Stepwise mutation of a minibinder against an ASCH domain protein

The target was an ASCH domain-containing protein from Actinomycetota, or possibly one domain of it.

Target sequence: MLFSASAWPGLADGSITVTFRTWAKPQAKVGGRYRVAGMLLEATDVRQVPAGSLTDDDAVAAGEANRAALLARLRHPRPDTAVWRVGLRYVGIDDRIERRAVDTLTDDDIAALRSRLERLDRGAGGPWTRTTLQLIEKYPGVVSTALARHTGQERPDFKINVRKLKEMGLTESLQVGYQLSPRGQALLRAIR

Starting binder sequence: MEKEFLKLLKKAKKSKSKKLKRLYRVGYVLYIEFKQDGILDEKQARKALRSFKRAMKREFKKQ

Structure prediction before any mutation:
């Protein structure tokens, strides 16, 4: 399910609890979970209703200003046209992102992360992961061009490599440059 | 503009409000994960920042 950026805060804070769609076939099912803008949402209700039954309250719950705005988004359906009503609940942050926020590591977690770093190093033909983590620890918020120069990498290649560490939950992007996540700090302390 | 947004995020992080904590977590994620990696261009990032800034300010008024 796609949502505009203007709807994302309302999905996050719970003020948007429904969406209306003109799908030929349902693209959601009750209990289904969907990733939207770093969030995990759950469909709580999936049913068809007549377009003529939609109210201003329905529009506000869907993140629209009023009934007229909602109907315009649906491309002005005839009142008897069936539209899909999908109830929505905020579940939490996408689990891929949530791992980066965890800063407590067990010995098993450390071993698994160390093994993954080893595989990345082997795939590149040499060690780079620990050096990159240490660089980001030392120079938080430094522009990627400068960091890439320290490693002898082109900027795009450096950014790709940092993204691999980010997918492991070890780094965070800033407005400029990077920093270690709490998880990345804990790992680096453990393996230093 | 980004500086003010990050101030609001820090304030929302410390709030006891479930809505503000959720706005913090998602707003932080969107800003960092998408803007830095080029998923959002500057226009899209600005729209997202404005939307979350307004949402956080509205919730703070209810507190």
């Amino acid at each position: 399910m796609l949502f505009s950026a203007s709807a994302w805060p309302g999905l996050a804070d719970g003020s948007i609890t429904v969406t209306f769609r003109t799908w030929a076939k349902p693209q959601a099912k009750v209990g289904g979970r969907y990733r939207v803008a770093g969030m995990l949402l759950e469909a709580t209700d999936v049913r068809q209703v007549p377009a003529g039954s939609l109210t201003d309250d329905d529009a506000v719950a869907a993140g629209e200003a009023n009934r007229a705005a909602l109907l315009a988004r649906l491309r002005h359906p005839r009142p008897d046209t069936a539209v899909w009503r999908v109830g929505l609940r905020y579940v939490g942050i996408d689990d891929r992102i949530e791992r980066r926020a965890v800063d407590t590591l067990t010995d098993d977690d450390i071993a698994a992360l160390r093994s993954r770093l080893e595989r990345l190093d082997r795939g590149a033909g040499g060690p780079w992961t620990r050096t990159t983590l240490q660089l980001i620890e030392k120079y938080p918020g430094v522009v990627s061009t400068a960091l890439a120069r320290h490693t002898g990498q082109e900027r795009p290649d450096f950014k790709i490599n940092v993204r691999k560490l980010k997918e492991m939950g070890l780094t965070e992007s800033l407005q400029v440059g990077y920093q270690l996540s709490p998880r990345g700090q804990a790992l680096l302390r453990a393996i230093r | 503009m980004e500086k003010e947004f990050l101030k609001l995020l820090k304030k929302a992080k410390k709030s006891k409000s479930k809505k503000l904590k959720r706005l913090y977590r998602v707003g932080y994620v969107l800003y960092i994960e998408f803007k830095q990696d080029g998923i959002l261009d500057e226009k899209q990032a600005r729209k997202a920042l404005r939307s979350f800034k307004r949402a956080m300010k509205r919730e703070f008024k209810k507190q």

All structures and effects described here came from a prediction model rather than from measurement, and real binding may differ.

The first step put isoleucine in place of the binder's Leu23 and tyrosine in place of Asp37, both in its second helix. Leu23 had rested against the target's Pro9 and Asp13, while Asp37 had formed a salt bridge with Lys166 and a backbone hydrogen bond with Arg163. Predicted affinity decreased. The variant could not be placed reliably, but the lost charge or isoleucine's early branching may have been responsible.

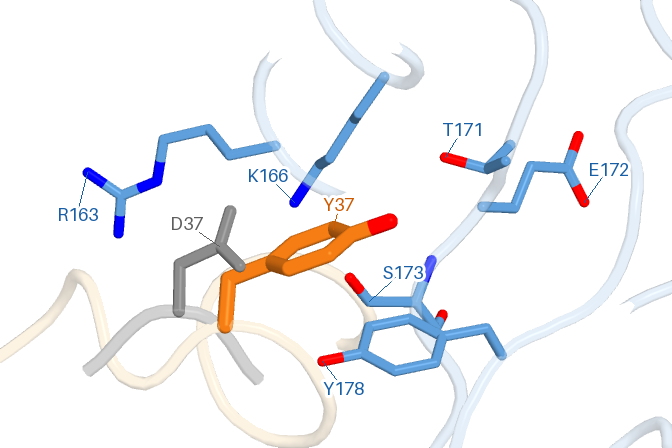
Tyrosine in place of Asp37, overlaid on the earlier pose near target Arg163 and Lys166, with the old side chain gray, the new one orange and target residues blue. The close-ups each come from a single predicted structure, whose polar contacts are dashed; the discussion ignores those that don't recur across predictions.

The second step substituted histidine for Tyr31, aspartate for Glu33 and, in the third helix, isoleucine for Phe52. Tyr31 had touched the target's Gln175, Glu33 had paired with Arg100 and Lys166, and Phe52 had lain against Trp8 and Pro9. This variant came out far behind in the prediction, with no dependable pose. One plausible cost was the phenyl ring, which can cover tryptophan and proline more broadly than isoleucine can.

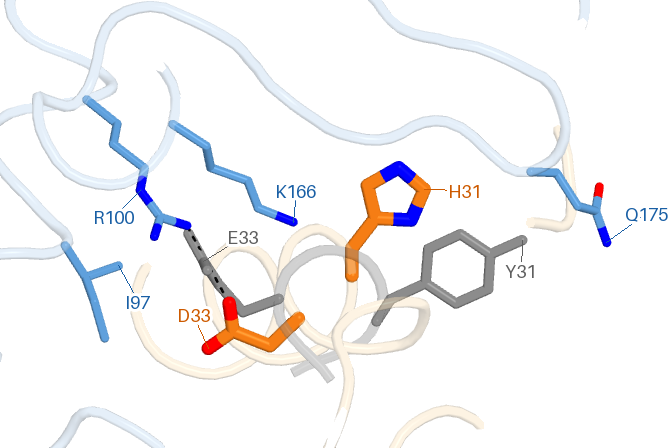
Aspartate in place of Glu33 and histidine in place of Tyr31, with target Arg100, Lys166 and Gln175.

Next came methionine in place of Leu30, which had contacted the target's Trp8 and Ala37, and isoleucine in place of the salt-bridging Glu33. The pair was expected to reduce affinity. The binding geometry was uncertain, although flexible methionine may have fitted that nonpolar patch less snugly than leucine.

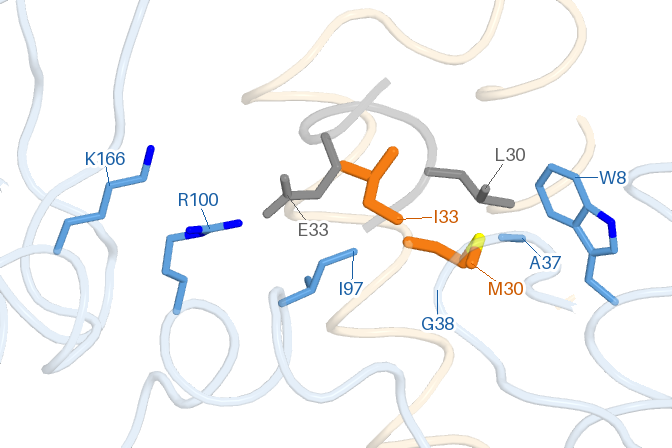
Isoleucine in place of Glu33 and methionine in place of Leu30, with target Trp8, Ala37, Arg100 and Lys166.

The fourth step introduced leucine for Val26, glutamine for Leu30 and threonine for Glu33. Val26 had nestled among the target's Ala12, Met39 and Tyr90, near the patch that held Leu30. The combination was predicted to be severely damaging, and no convincing complex emerged. Leucine may have crowded the valine's site, and glutamine's polar amide was probably a poor partner for Trp8.

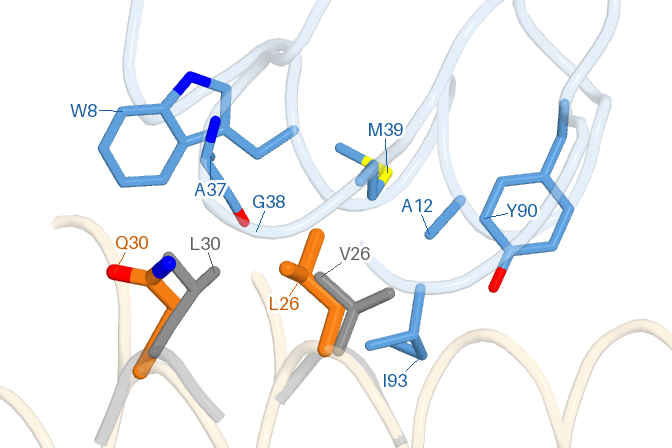
Leucine in place of Val26 and glutamine in place of Leu30, overlaid on the earlier pose near target Trp8, Ala12, Met39 and Tyr90.

In the fifth step, arginine replaced Lys19, alanine replaced Val29 and isoleucine replaced Ala55. The old residues had touched the target's Asp13, Ile97 and Pro9, respectively. Predicted affinity fell sharply. With no trustworthy pose, the cause remained open: alanine may have been too short to reach Ile97, or isoleucine too bulky beside Pro9.

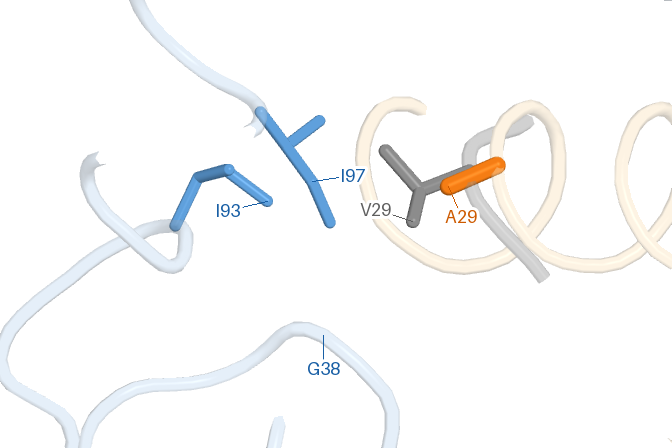
Alanine in place of Val29, overlaid on the earlier pose near target Ile93 and Ile97.

The sixth step put isoleucine in place of Val29, the neighbor of target Ile97, and glycine in place of Ala48, a third-helix residue with no consistent contact. These mutations were expected to enhance affinity, and the variant became the current lead. Ile29 reached both Ile93 and Ile97, Gly48 grazed Ala5 and Trp8, and the binder's Gln36 gained contact with Leu174. Fuller coverage of the two target isoleucines was a likely benefit, though glycine may also have allowed a closer approach.

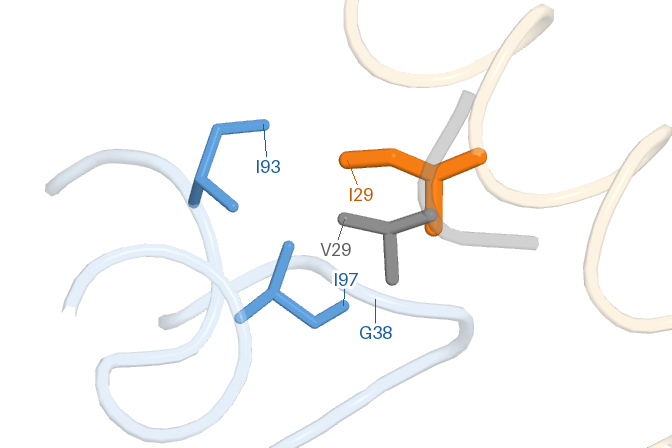
Isoleucine in place of Val29, with target Ile93 and Ile97.

The seventh step exchanged Arg22 for leucine, Arg25 for methionine and Gly48 for methionine. Arg22 had hydrogen-bonded to the backbone of the target's Ala12 and Asp13 and leaned on Tyr90. Arg25 had lain along Ile93 and paired with Glu98, while Gly48 had only brushed the target. The variant finished far behind the current lead in the prediction and lacked a reliable pose. Nonpolar replacements could not reproduce the arginines' polar bonds, a probable cost, and Met48 may have been too large.

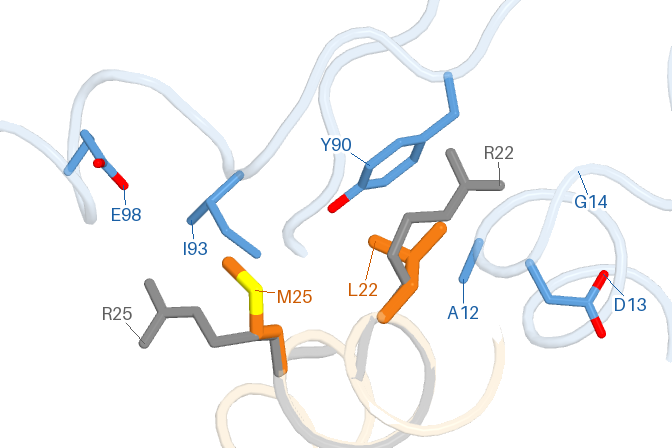
Leucine in place of Arg22 and methionine in place of Arg25, overlaid on the earlier pose near target Ala12, Asp13, Tyr90 and Glu98.

The eighth step combined lysine in place of Glu2, a first-helix residue off the interface, with isoleucine in place of Glu33, then paired with the target's Lys166. The change was predicted to be tolerated, with no clear gain, so the current lead stood. Lys2 made no steady contact. The binder shifted, bringing Ile33 against Ile97 and giving up contacts from its Ile32 and Gln36 to the target's Ser173 and Leu174. The salt bridge thus appeared dispensable, which suggested that Met30 had been the greater liability in the third step.

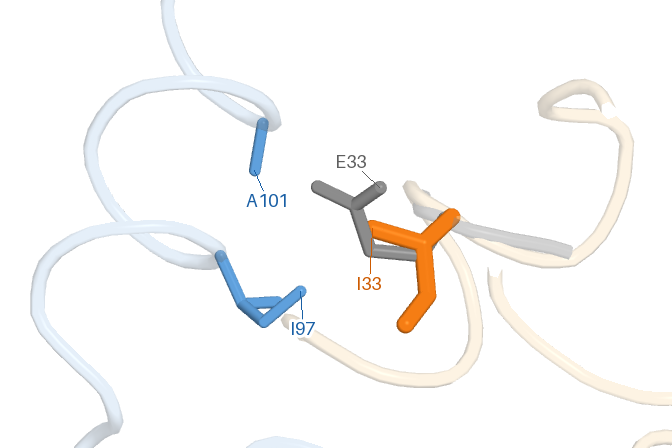
Isoleucine in place of Glu33, with the old binder overlaid on the new pose near target Ile97 and Ala101.

The ninth step installed glutamine for Glu33, glutamate for Gln44 and alanine for Ser51. Glu33 had bridged to the target's Lys166, and in the third helix Gln44 had skimmed Ala5 and Trp8 while Ser51 had rested on Pro9. Predicted affinity increased, and all three mutations entered the current lead. In a shifted pose, Gln33 met Ile97, Glu44 hydrogen-bonded to the backbone of Ala5, and Ala51 stayed on Pro9. The binder's Ile32 gained Thr104 as the contacts with Ser173 and Leu174 disappeared. The new hydrogen bond may have helped, as may alanine, which favors helices and suits a nonpolar proline ring.

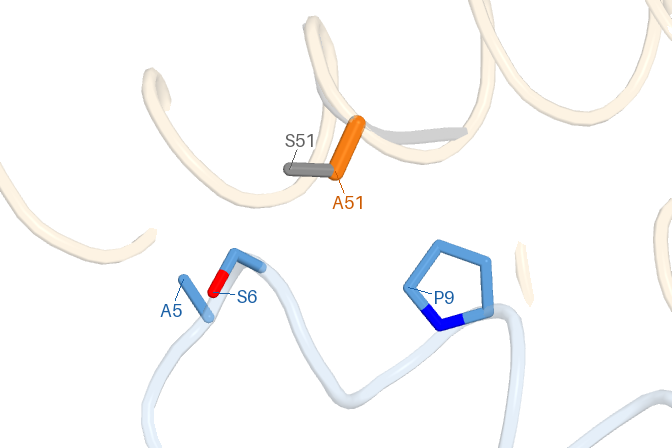
Alanine in place of Ser51, with the old binder overlaid on the new pose near target Ala5, Ser6 and Pro9.

The tenth step brought phenylalanine in place of Leu23, tryptophan in place of Arg25 and methionine in place of Ala51. Leu23 and Ala51 had shared the target's Pro9, and Arg25 had engaged Ile93 and Glu98. A large drop in affinity was predicted. Phe23 additionally reached Ala12 and Met51 reached Ser6, but Trp25 kept only Ile93, and the binder's Arg22 no longer pressed against Asp13. The extra bulk apparently did not repay the lost salt bridge and disturbed packing.

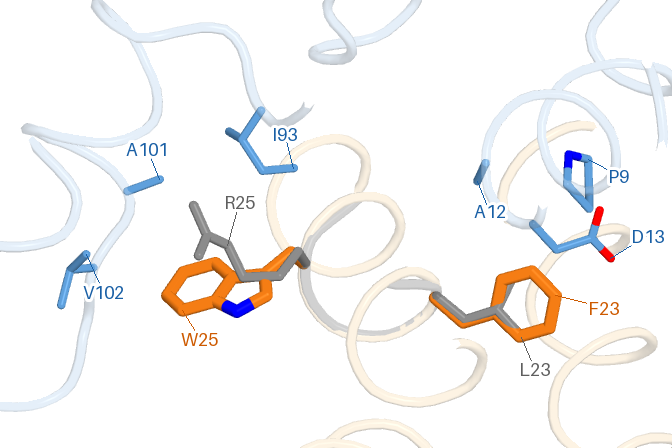
Phenylalanine in place of Leu23 and tryptophan in place of Arg25, with the old binder overlaid on the new pose near target Pro9, Ala12, Asp13 and Ile93.

In the eleventh step, tryptophan replaced Glu44, which had bonded to the target's Ala5 backbone, and leucine replaced Ala51 beside Pro9. The pair was expected to reduce affinity greatly. Trp44 touched Ala146 instead of making the hydrogen bond, and Leu51 contacted Ala5 and Pro9. The missing bond, or a leucine wedging the helices apart, could have accounted for the loss.

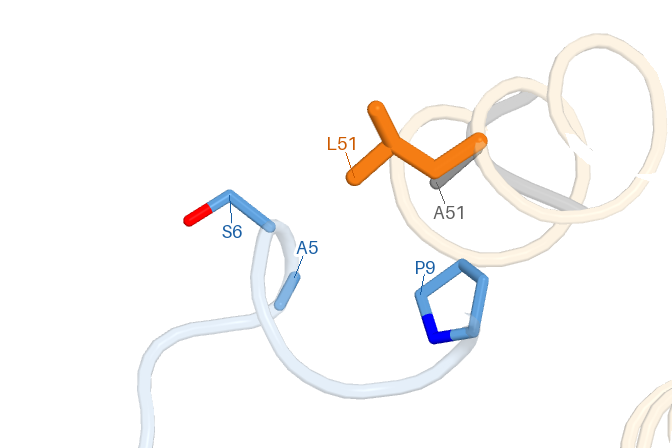
Leucine in place of Ala51, with the old binder overlaid on the new pose near target Ala5, Ser6 and Pro9.

The twelfth step put glutamate in place of Leu23, next to the target's Pro9 and Asp13, and valine in place of Ala51, also on Pro9. The prediction placed this variant far behind, without a credible pose. Glutamate may have been repelled by Asp13. Every enlargement of Ala51 had also accompanied a steep predicted decline, hinting at a tight space, although none was tested alone.

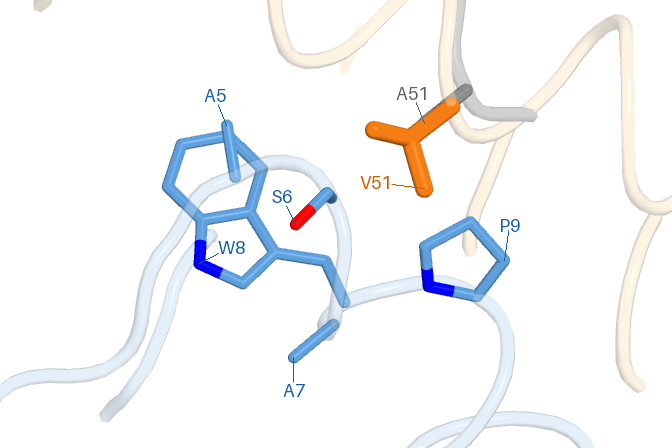
Valine in place of Ala51, overlaid on the earlier pose near target Ala5, Ser6 and Pro9.

The thirteenth step substituted glycine for Leu6, lysine for Arg22 and leucine for Tyr31. Of the old residues, only Arg22 had held the target steadily, at Ala12, Asp13 and Tyr90. These mutations were predicted to be highly damaging. The binder moved, and Lys22 still touched Ala12 and Asp13 but lost the backbone hydrogen bonds and Tyr90, while Gly6 and Leu31 stayed off the interface. Positive charge seemed no substitute for arginine's flat guanidinium group, though glycine may also have destabilized the first helix.

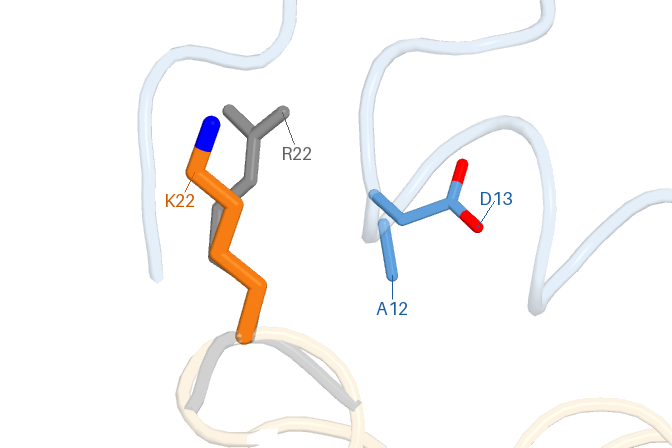
Lysine in place of Arg22, with the old binder overlaid on the new pose near target Ala12 and Asp13.

The fourteenth step placed isoleucine at Lys53 and histidine at Glu59, both in the third helix. Lys53 had made no lasting contact, whereas Glu59 had sat near the target's similarly charged Asp13. The pair was predicted to be advantageous and was carried into the current lead. His59 hydrogen-bonded to Asp13, and Ile53 remained off the interface. Elsewhere, the binder's Lys47 gained a hydrogen bond to Ser4, and its Phe52 lost contact with Ala12. Turning a repulsion into a hydrogen bond was the likeliest explanation.

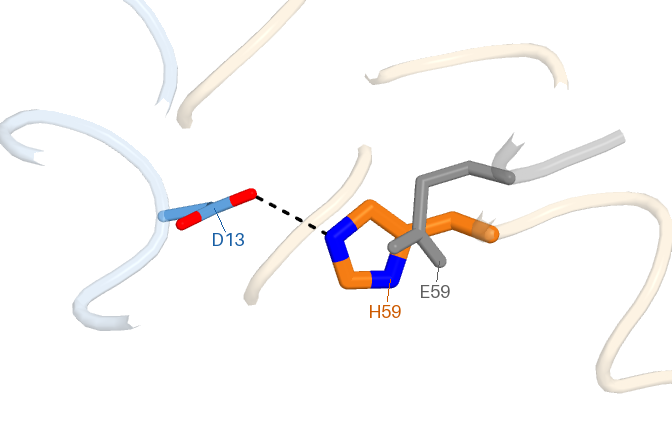
Histidine in place of Glu59, with target Asp13.

The fifteenth step put valine in place of Ile29 and isoleucine in place of both Lys47 and His59. Ile29 had covered the target's Ile93 and Ile97, while Lys47 and His59 had hydrogen-bonded to Ser4 and Asp13. Predicted affinity decreased. Val29 retained both partners, but Ile47 merely lay against Ala5 and Ser6, Ile59 scarcely reached Asp13, and the binder's Glu44 lost its bond to Ala5. The missing hydrogen bonds probably mattered most.

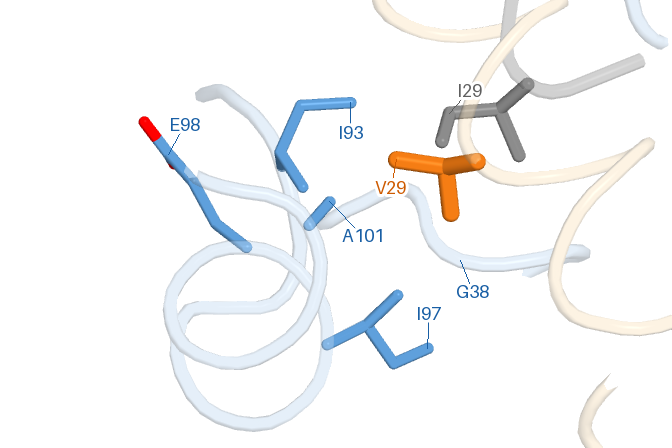
Valine in place of Ile29, with target Ile93 and Ile97.

The best design overall came from the fourteenth step and carried Ile29, Gln33, Glu44, Gly48, Ala51, Ile53 and His59. It came out far ahead of the starting binder in the prediction, with a confidently modelled interface.

Final binder sequence: MEKEFLKLLKKAKKSKSKKLKRLYRVGYILYIQFKQDGILDEKEARKGLRAFIRAMKRHFKKQ

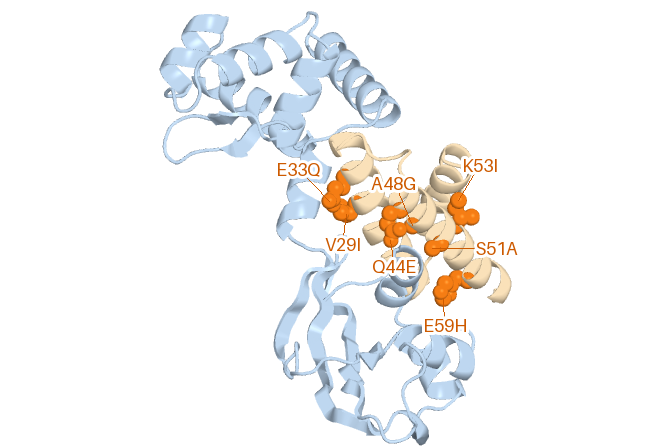
The whole final complex, with the target pale blue, the binder pale orange and side chains that differ from the start shown as orange spheres.

Although mutations were always tested in groups, the predictions favored a consistent pattern on the binder's second and third helices. At the nonpolar center, they favored Leu23 and Phe52 against the target's Pro9, Leu30 and Phe34 against Trp8, Val26 among Ala12, Met39 and Tyr90, and Ile29 across Ile93 and Ile97. Small residues were preferred at binder positions 48, 51 and 55, facing the target helix that bears Ala5 and Pro9.

Around that center, the predictions favored Arg22 bonding to the target's Ala12 and Asp13 backbone, Arg25 pairing with Glu98, and hydrogen bonds from Glu44 to Ala5, Lys47 to Ser4 and His59 to Asp13. A salt bridge from binder position 33 appeared unnecessary. They argued against acidic side chains near the target's Asp13, added bulk beside Pro9, polar substitutions in the center, and nonpolar replacements for the surrounding arginines and hydrogen-bonding residues.